User: Which surface does this nanobody cover? Its target comes from a Desulfobacteraceae response regulator with CheY-like receiver, AAA-type ATPase and DNA-binding domains.

Target: MEQIKKSILIVDDEIYIRQSFIDYFEDRDWLVFDAESCEAALEMLKTQVCSAAIVDIRMTGMNGETFIKNASKTYPDMVFIICTGSPEYEKSEDMIQLSNVADQVFGKPMICIDKLEETILCMFAGKNS

Starting nanobody: EVQLVESGGGVVQPGGSLRLSCVASRILSSIRWMAWYRQTPGNQRDWLATISRKDLTQYADSVKGRFTVSRDNAKNTVYLQMNSLRPEDTALYYCRDGTYNYWGQGTLVTVSS

The two are predicted to dock like this:
Amino acid sequence: MEQIKKSILIVDDEIYIRQSFIDYFEDRDWLVFDAESCEAALEMLKTQVCSAAIVDIRMTGMNGETFIKNASKTYPDMVFIICTGSPEYEKSEDMIQLSNVADQVFGKPMICIDKLEETILCMFAGKNS
Amino acid sequence: EVQLVESGGGVVQPGGSLRLSCVASRILSSIRWMAWYRQTPGNQRDWLATISRKDLTQYADSVKGRFTVSRDNAKNTVYLQMNSLRPEDTALYYCRDGTYNYWGQGTLVTVSS
């Protein structure tokens, strides 16, 4: 029996953005989970294994950088992609130093989800020994 | 609203097998994923297995190779086939839906020598 390695958590407070990611990744044979807030995402990770997350930085409550800092330490094999609609956003020094966070920040609206998927898959390949 | 009803629990000897069922009150194909958990007294619920509506599966290391999750959309049922059961598999087993976030009431599995 083969265990799927393609599992992803979509963290964004906008349902239509989450649905766009859900539709794309399910069609590409990923196991897809979603959360409407960073708090909900942390609770999900306590009871579900996810290999990657796409995280919106600007959400009510806990912001996406704080979520990534916490989750990356608790789940060091997990990879993270930042996807934001804030053109002024730049990763903090703490984010830049995290090796499991993608260097590229993806903008909203998301036109090239295939590039985002490719980035995650490349990061998975870099983690295999 | 979704109701989930687990069944199939019982008493079995070590090395034995059981098949658990989780019947959903809604059309199963509209539920993005279903998952199985177990809980022993005084402990948190442990995740065991997940199945998506496209039959993609994921297993916890502790049950990989022994447990198999599957689904039958015609019966709105998700199954957990448990083989090579051990005394440490004794627990209350729950299913959970990934769309409406409901839990079942649980079915008890006892593995005793």

Advisor: It covers a strand and the neighbouring helices and loops. All structures and outcomes here come from computation, and none from experiment. Residues are numbered sequentially, without an antibody scheme.

At the centre, binder Trp33 and Thr50 lie on a largely hydrophobic patch of target Leu31, Phe33 and Met44. Along an acidic edge, binder Arg32, Arg53 and Lys54 form salt bridges with target Asp34, Glu26 and Asp29, respectively. Binder Tyr37, Trp47 and Arg96 gather around target Thr47.

User: What does the first step, R32Y/S52Y in CDR1 and CDR2, do?

Advisor: Computed binding goes down sharply. Binder Arg32 originally rests on target Ile22 while pairing with Asp34, and binder Ser52 grazes target Leu31. The variant has no reliable pose; lost charge, added bulk or both could be responsible.

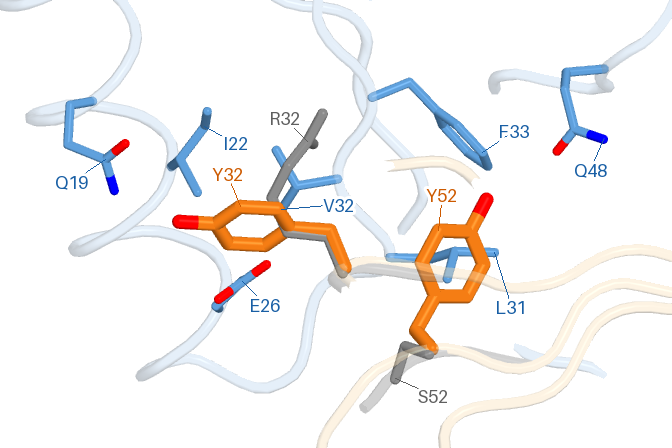
R32Y/S52Y is overlaid on the earlier pose, with old side chains gray, new ones orange and target residues, including Ile22 and Leu31, blue. Only one of the repeated predictions is pictured each time, with dashes for its possible hydrogen bonds; the text goes by what most predictions agree on, which may be fewer bonds.

User: What about L56P in CDR2?

Advisor: It is predicted to be very damaging. Binder Leu56 lies against the target loop at Asp29 and Trp30, and with proline the nanobody cannot be placed confidently. Proline restricts the backbone, so it may distort CDR2.

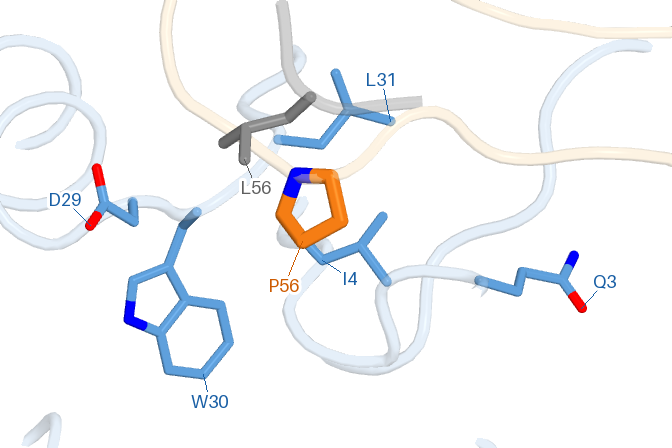
L56P is overlaid on the earlier pose beside target Asp29 and Trp30.

User: And R32Y/T50Q?

Advisor: Predicted binding is far weaker. Besides removing the arginine, this replaces binder Thr50 in CDR2, which touches target Leu31 and Phe33 and hydrogen-bonds to Gln48. Glutamine may be too long there, but no dependable pose emerges and the edits cannot be separated.

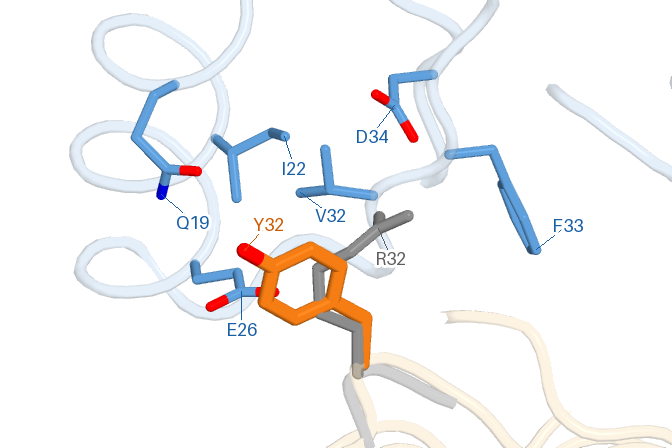
R32Y is superimposed on the earlier pose near target Ile22 and Asp34.

User: How does L56S/Q58N, both in CDR2, fare?

Advisor: The modelled interface deteriorates greatly. Binder Ser56 hydrogen-bonds to the backbone of target Asp29 and touches Leu31, but loses leucine's contact with Trp30. Binder position 58 moves from target Leu31 to Lys5, and binder Lys54 switches its salt bridge from target Asp29 to Asp27. The shorter side chains may cover this surface less well.

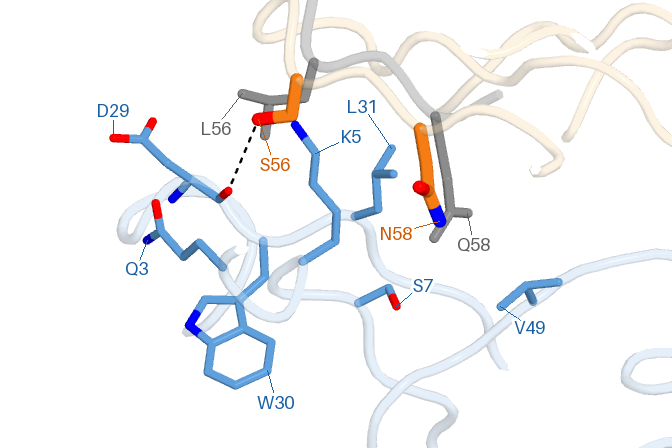
L56S/Q58N is shown with target Lys5, Asp29 and Leu31.

User: What happens with S52R/Y59W in the same loop?

Advisor: Computed binding goes down. Binder Arg52 hydrogen-bonds to the backbone of target Asp29 and Trp30, while binder position 59 loses its faint contact with target Met1. The pose shifts, taking binder Trp33 off target Met44 and Gln48 and onto Leu31. The new bonds apparently do not repay that rearrangement.

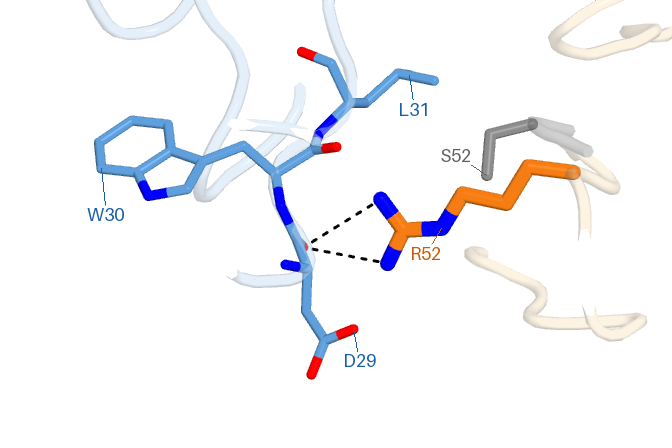
S52R appears beside target Asp29, Trp30 and Leu31.

User: And S29A/L56P/N101D?

Advisor: Predicted binding is much weaker, with no trustworthy pose. Binder Ser29 in CDR1 and Asn101 in CDR3 have no stable target contacts to lose. L56P is very damaging alone in the predictions, so it could explain this result.

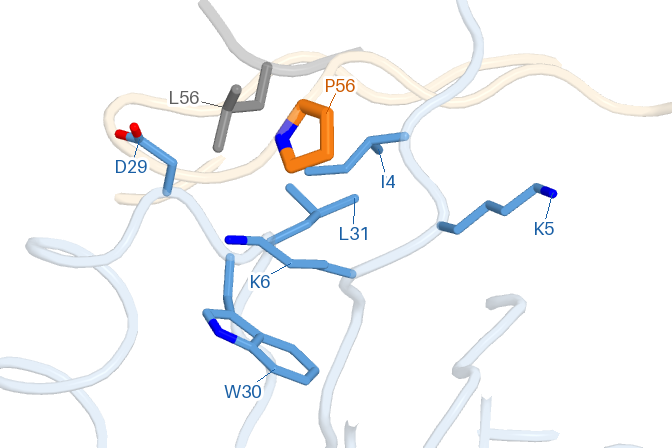
L56P is laid onto the earlier pose near target Asp29, Trp30 and Leu31.

User: What does W33F do in CDR1?

Advisor: The modelled interface deteriorates. Binder Trp33 spans target Phe33, Met44 and Gln48, whereas phenylalanine reaches only the target's Phe33. Binder Thr50 also loses contact with that target ring. The broader indole seems to fill this patch better.

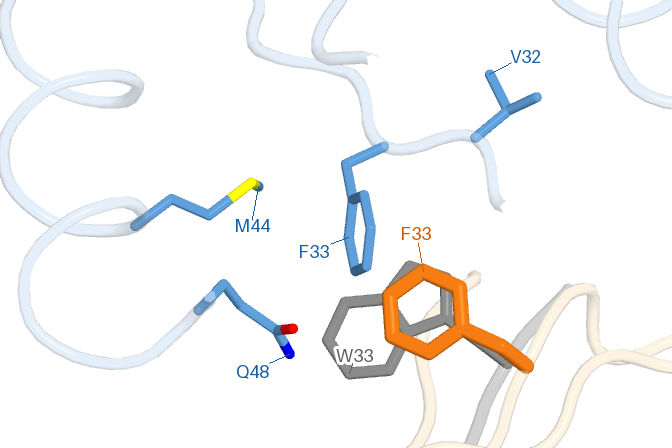
W33F is shown against target Phe33, Met44 and Gln48.

User: What about S52Y alone?

Advisor: It is predicted to be highly damaging. Serine's light contact with target Leu31 gives way to an uncertain pose, suggesting little room for a rigid ring. This edit could account for the first step without any contribution from R32Y.

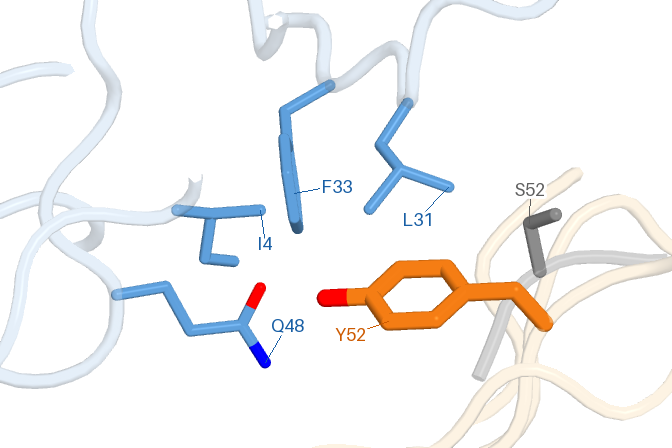
S52Y appears near target Leu31 and Phe33.

User: And L56E?

Advisor: Predicted binding is weaker. Binder Glu56 still touches target Asp29 but no longer Trp30. It also puts a negative charge beside that aspartate, so repulsion probably adds to the lost packing.

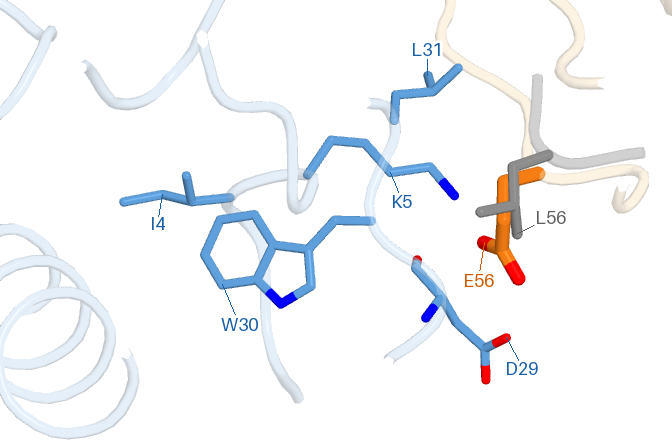
L56E is drawn with target Asp29 and Trp30.

User: How does R32K/T50P/S52I turn out?

Advisor: Computed binding drops steeply. With no reliable pose, the old contacts with target Asp34, Leu31 and Gln48 cannot be followed. Lysine keeps the charge, but proline removes a hydrogen-bonding hydroxyl and isoleucine adds branched bulk. Any of the three might contribute.

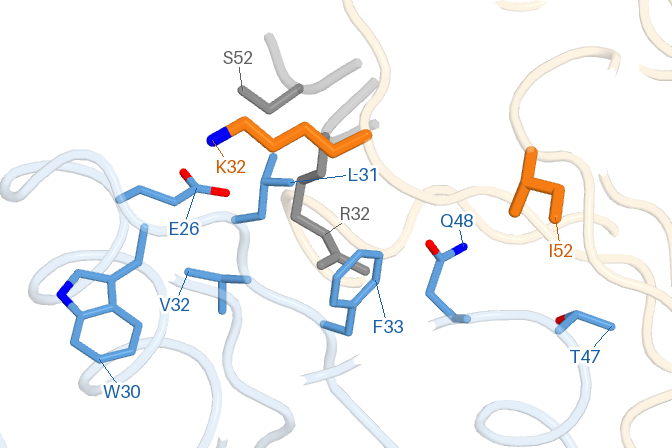
R32K/S52I is shown near target Glu26, Leu31 and Phe33.

User: What about R96Y in CDR3?

Advisor: It is predicted to be advantageous, and replaces the starting design as the incumbent, the best so far. Binder Arg96 hydrogen-bonds to target Thr47, whereas tyrosine has no persistent contact. Binder Gln58 gains a bond to the backbone of target Val49, and binder Tyr37 loses one to that of target Thr47. These contacts do not readily explain the gain.

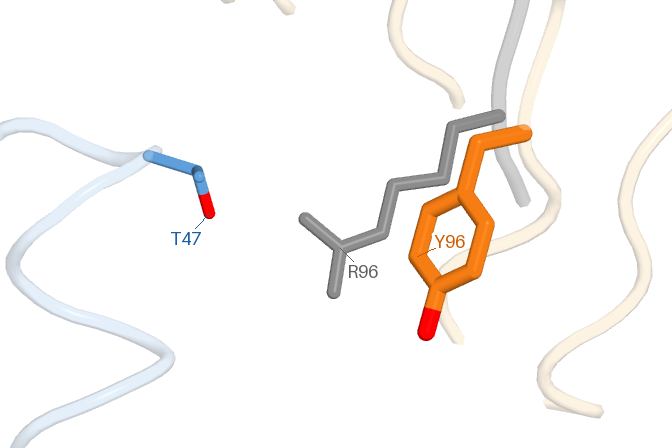
R96Y is drawn with target Thr47.

User: What does L56N do on that background?

Advisor: Computed binding goes down. Binder Asn56 touches target Asp29 but gives up Trp30, and binder Lys54 trades its salt bridge with target Asp29 for one with Asp27. As with serine and glutamate, losing leucine's packing may be the cost.

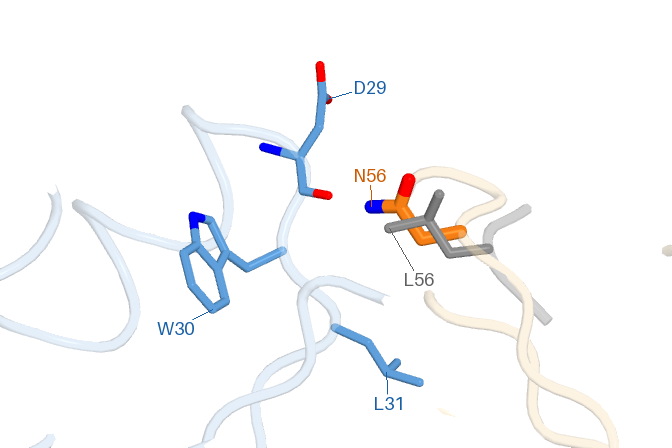
L56N appears beside target Asp29, Trp30 and Leu31.

User: And R32V/L56R/Q58T?

Advisor: The modelled interface deteriorates badly, and the pose shifts. Binder Val32 touches target Ile22 but cannot make the incumbent's salt bridges to target Glu26 and Asp34. Binder Arg56 leaves target Trp30 for Leu31 and bonds to the Asp29 backbone. Binder Thr58 only brushes target Ile4 and Gln48, giving up Leu31 and Val49. Both lost charge pairing and lost packing are plausible causes.

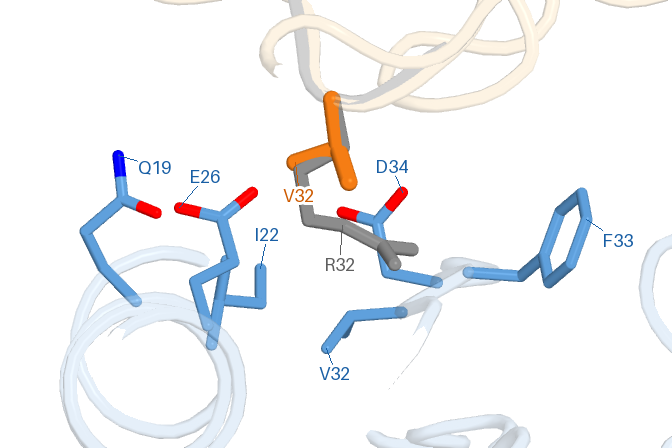
R32V is shown near target Ile22 and Asp34, with the old binder overlaid on the new pose.

User: What comes of R32W/L56V?

Advisor: Predicted binding is far weaker, and the placement is uncertain. Tryptophan cannot replace arginine's salt bridges, and valine may fall short of target Trp30, though neither effect is isolated.

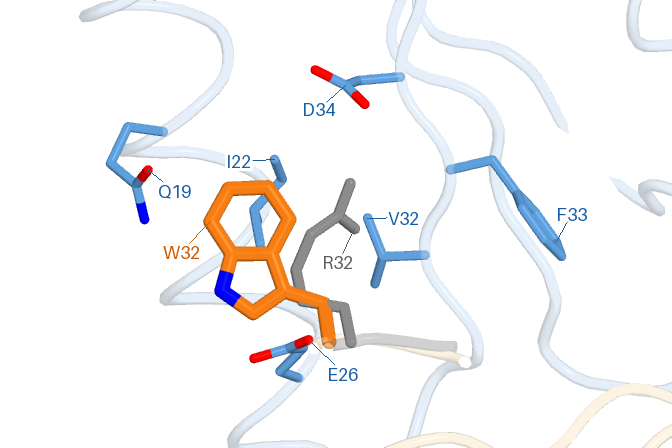
R32W is drawn with target Ile22, Glu26 and Asp34.

User: What about L56N/Q58W/Y96L?

Advisor: The modelled interface improves, and all three edits enter the incumbent. In a shifted pose, binder Trp58 keeps glutamine's contact with target Leu31, leaves Val49, and adds Ile4, Trp30 and a hydrogen bond to the Lys5 backbone. Binder Asn56 hydrogen-bonds to target Asp29, while binder Leu96 skims target Gln48.

L56N alone is predicted to be damaging, so context matters. The new tryptophan may take over the packing that leucine supplies, but no variant tests it separately.

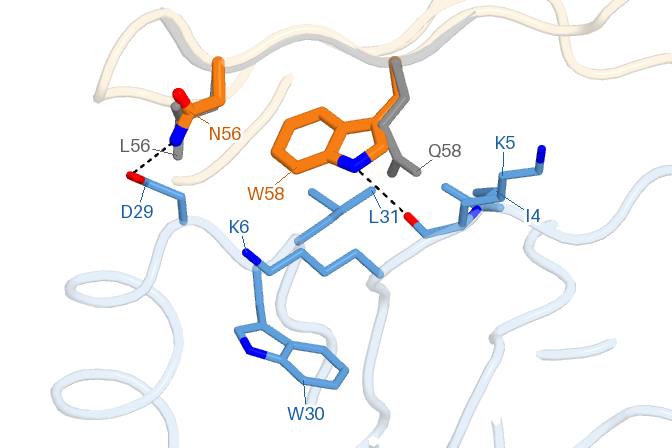
L56N/Q58W is shown with target Ile4, Asp29 and Trp30, with the old binder overlaid on the new pose.

User: And T57I/L96R?

Advisor: Computed binding goes up, and both edits are carried forward. Binder Arg96 regains the hydrogen bond to target Thr47, which leucine's side chain cannot make. Binder position 57 in CDR2 has no lasting contact either way. Elsewhere, binder Trp47 gains contact with target Gln48, and binder Arg32 loses its salt bridge to target Glu26. The restored bond may help, but tyrosine outperforms arginine in the earlier background, and T57I could act indirectly.

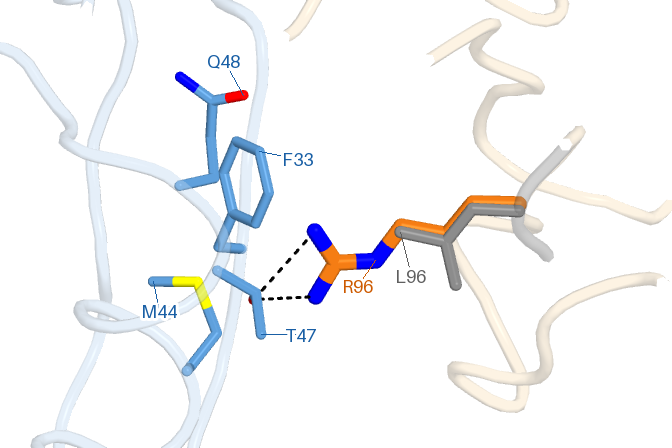
L96R appears near target Thr47 and Gln48.

User: How does R32G/Y59F/R96P fare?

Advisor: It is predicted to be severely damaging, with no dependable pose. It removes the arginines that engage target Asp34 and Thr47, while binder Tyr59 has only a glancing contact with target Glu2 to lose. Glycine and proline may also disturb the backbone.

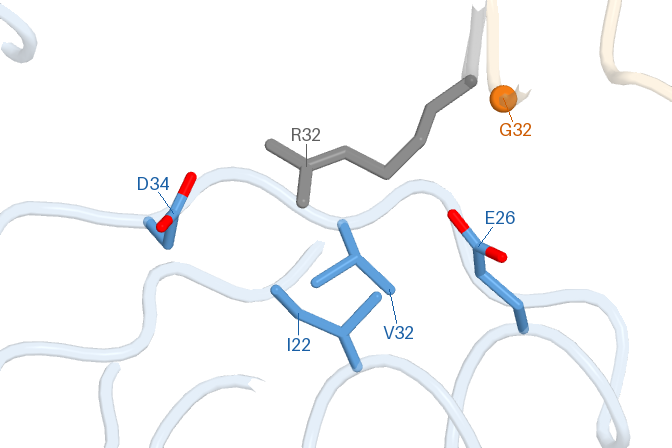
R32G is overlaid on the earlier pose near target Ile22, Glu26 and Asp34.

User: And N56H/W58V/R96M?

Advisor: Computed binding falls sharply. The edits replace the hydrogen-bond partners of target Asp29 and Thr47 and remove the ring covering target Ile4, Trp30 and Leu31. Valine is probably too small for that patch, but there is no reliable pose to confirm it.

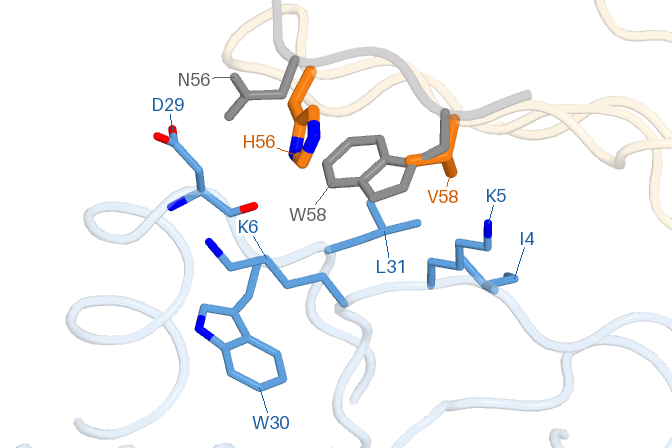
N56H/W58V is drawn with target Ile4, Asp29 and Trp30.

User: Which design is best overall?

Advisor: It is the incumbent carrying L56N/T57I/Q58W, with binder position 96 back at arginine. Its predicted binding is far stronger than the starting design's, and its interface is modelled with confidence.

Final nanobody: EVQLVESGGGVVQPGGSLRLSCVASRILSSIRWMAWYRQTPGNQRDWLATISRKDNIWYADSVKGRFTVSRDNAKNTVYLQMNSLRPEDTALYYCRDGTYNYWGQGTLVTVSS

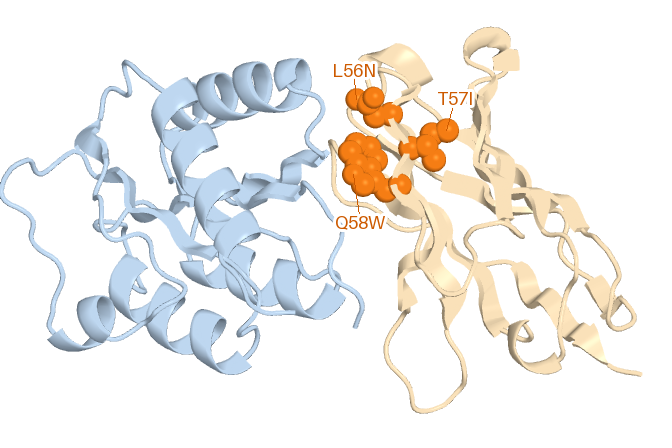
The whole final complex shows the target pale blue, the binder pale orange and side chains that differ from the start as orange spheres.

User: What does this target want from a binder?

Advisor: The predictions favor broad aromatic side chains on its hydrophobic surface: binder Trp33 over target Leu31 and Phe33, and binder Trp58 over target Ile4, Trp30 and Leu31. Along the acidic edge, the favored designs keep binder Arg32, Arg53 and Lys54 opposite target Asp34, Glu26 and Asp29, although the first is never edited alone and the others never at all.

At binder position 56, leucine beats every single edit tried, while asparagine is favored only in designs that also carry Trp58. Binder framework residues Tyr37, Trp47 and Trp103 add aromatic contacts around target Thr47 and Gln48. Binder Arg96 supplies a hydrogen bond there, though its value appears to depend on context.

Within the binder, the predictions favor keeping Ser52 small, and avoiding proline or negative charge at 56, a smaller ring at 33, and combinations that remove Arg32 or Thr50.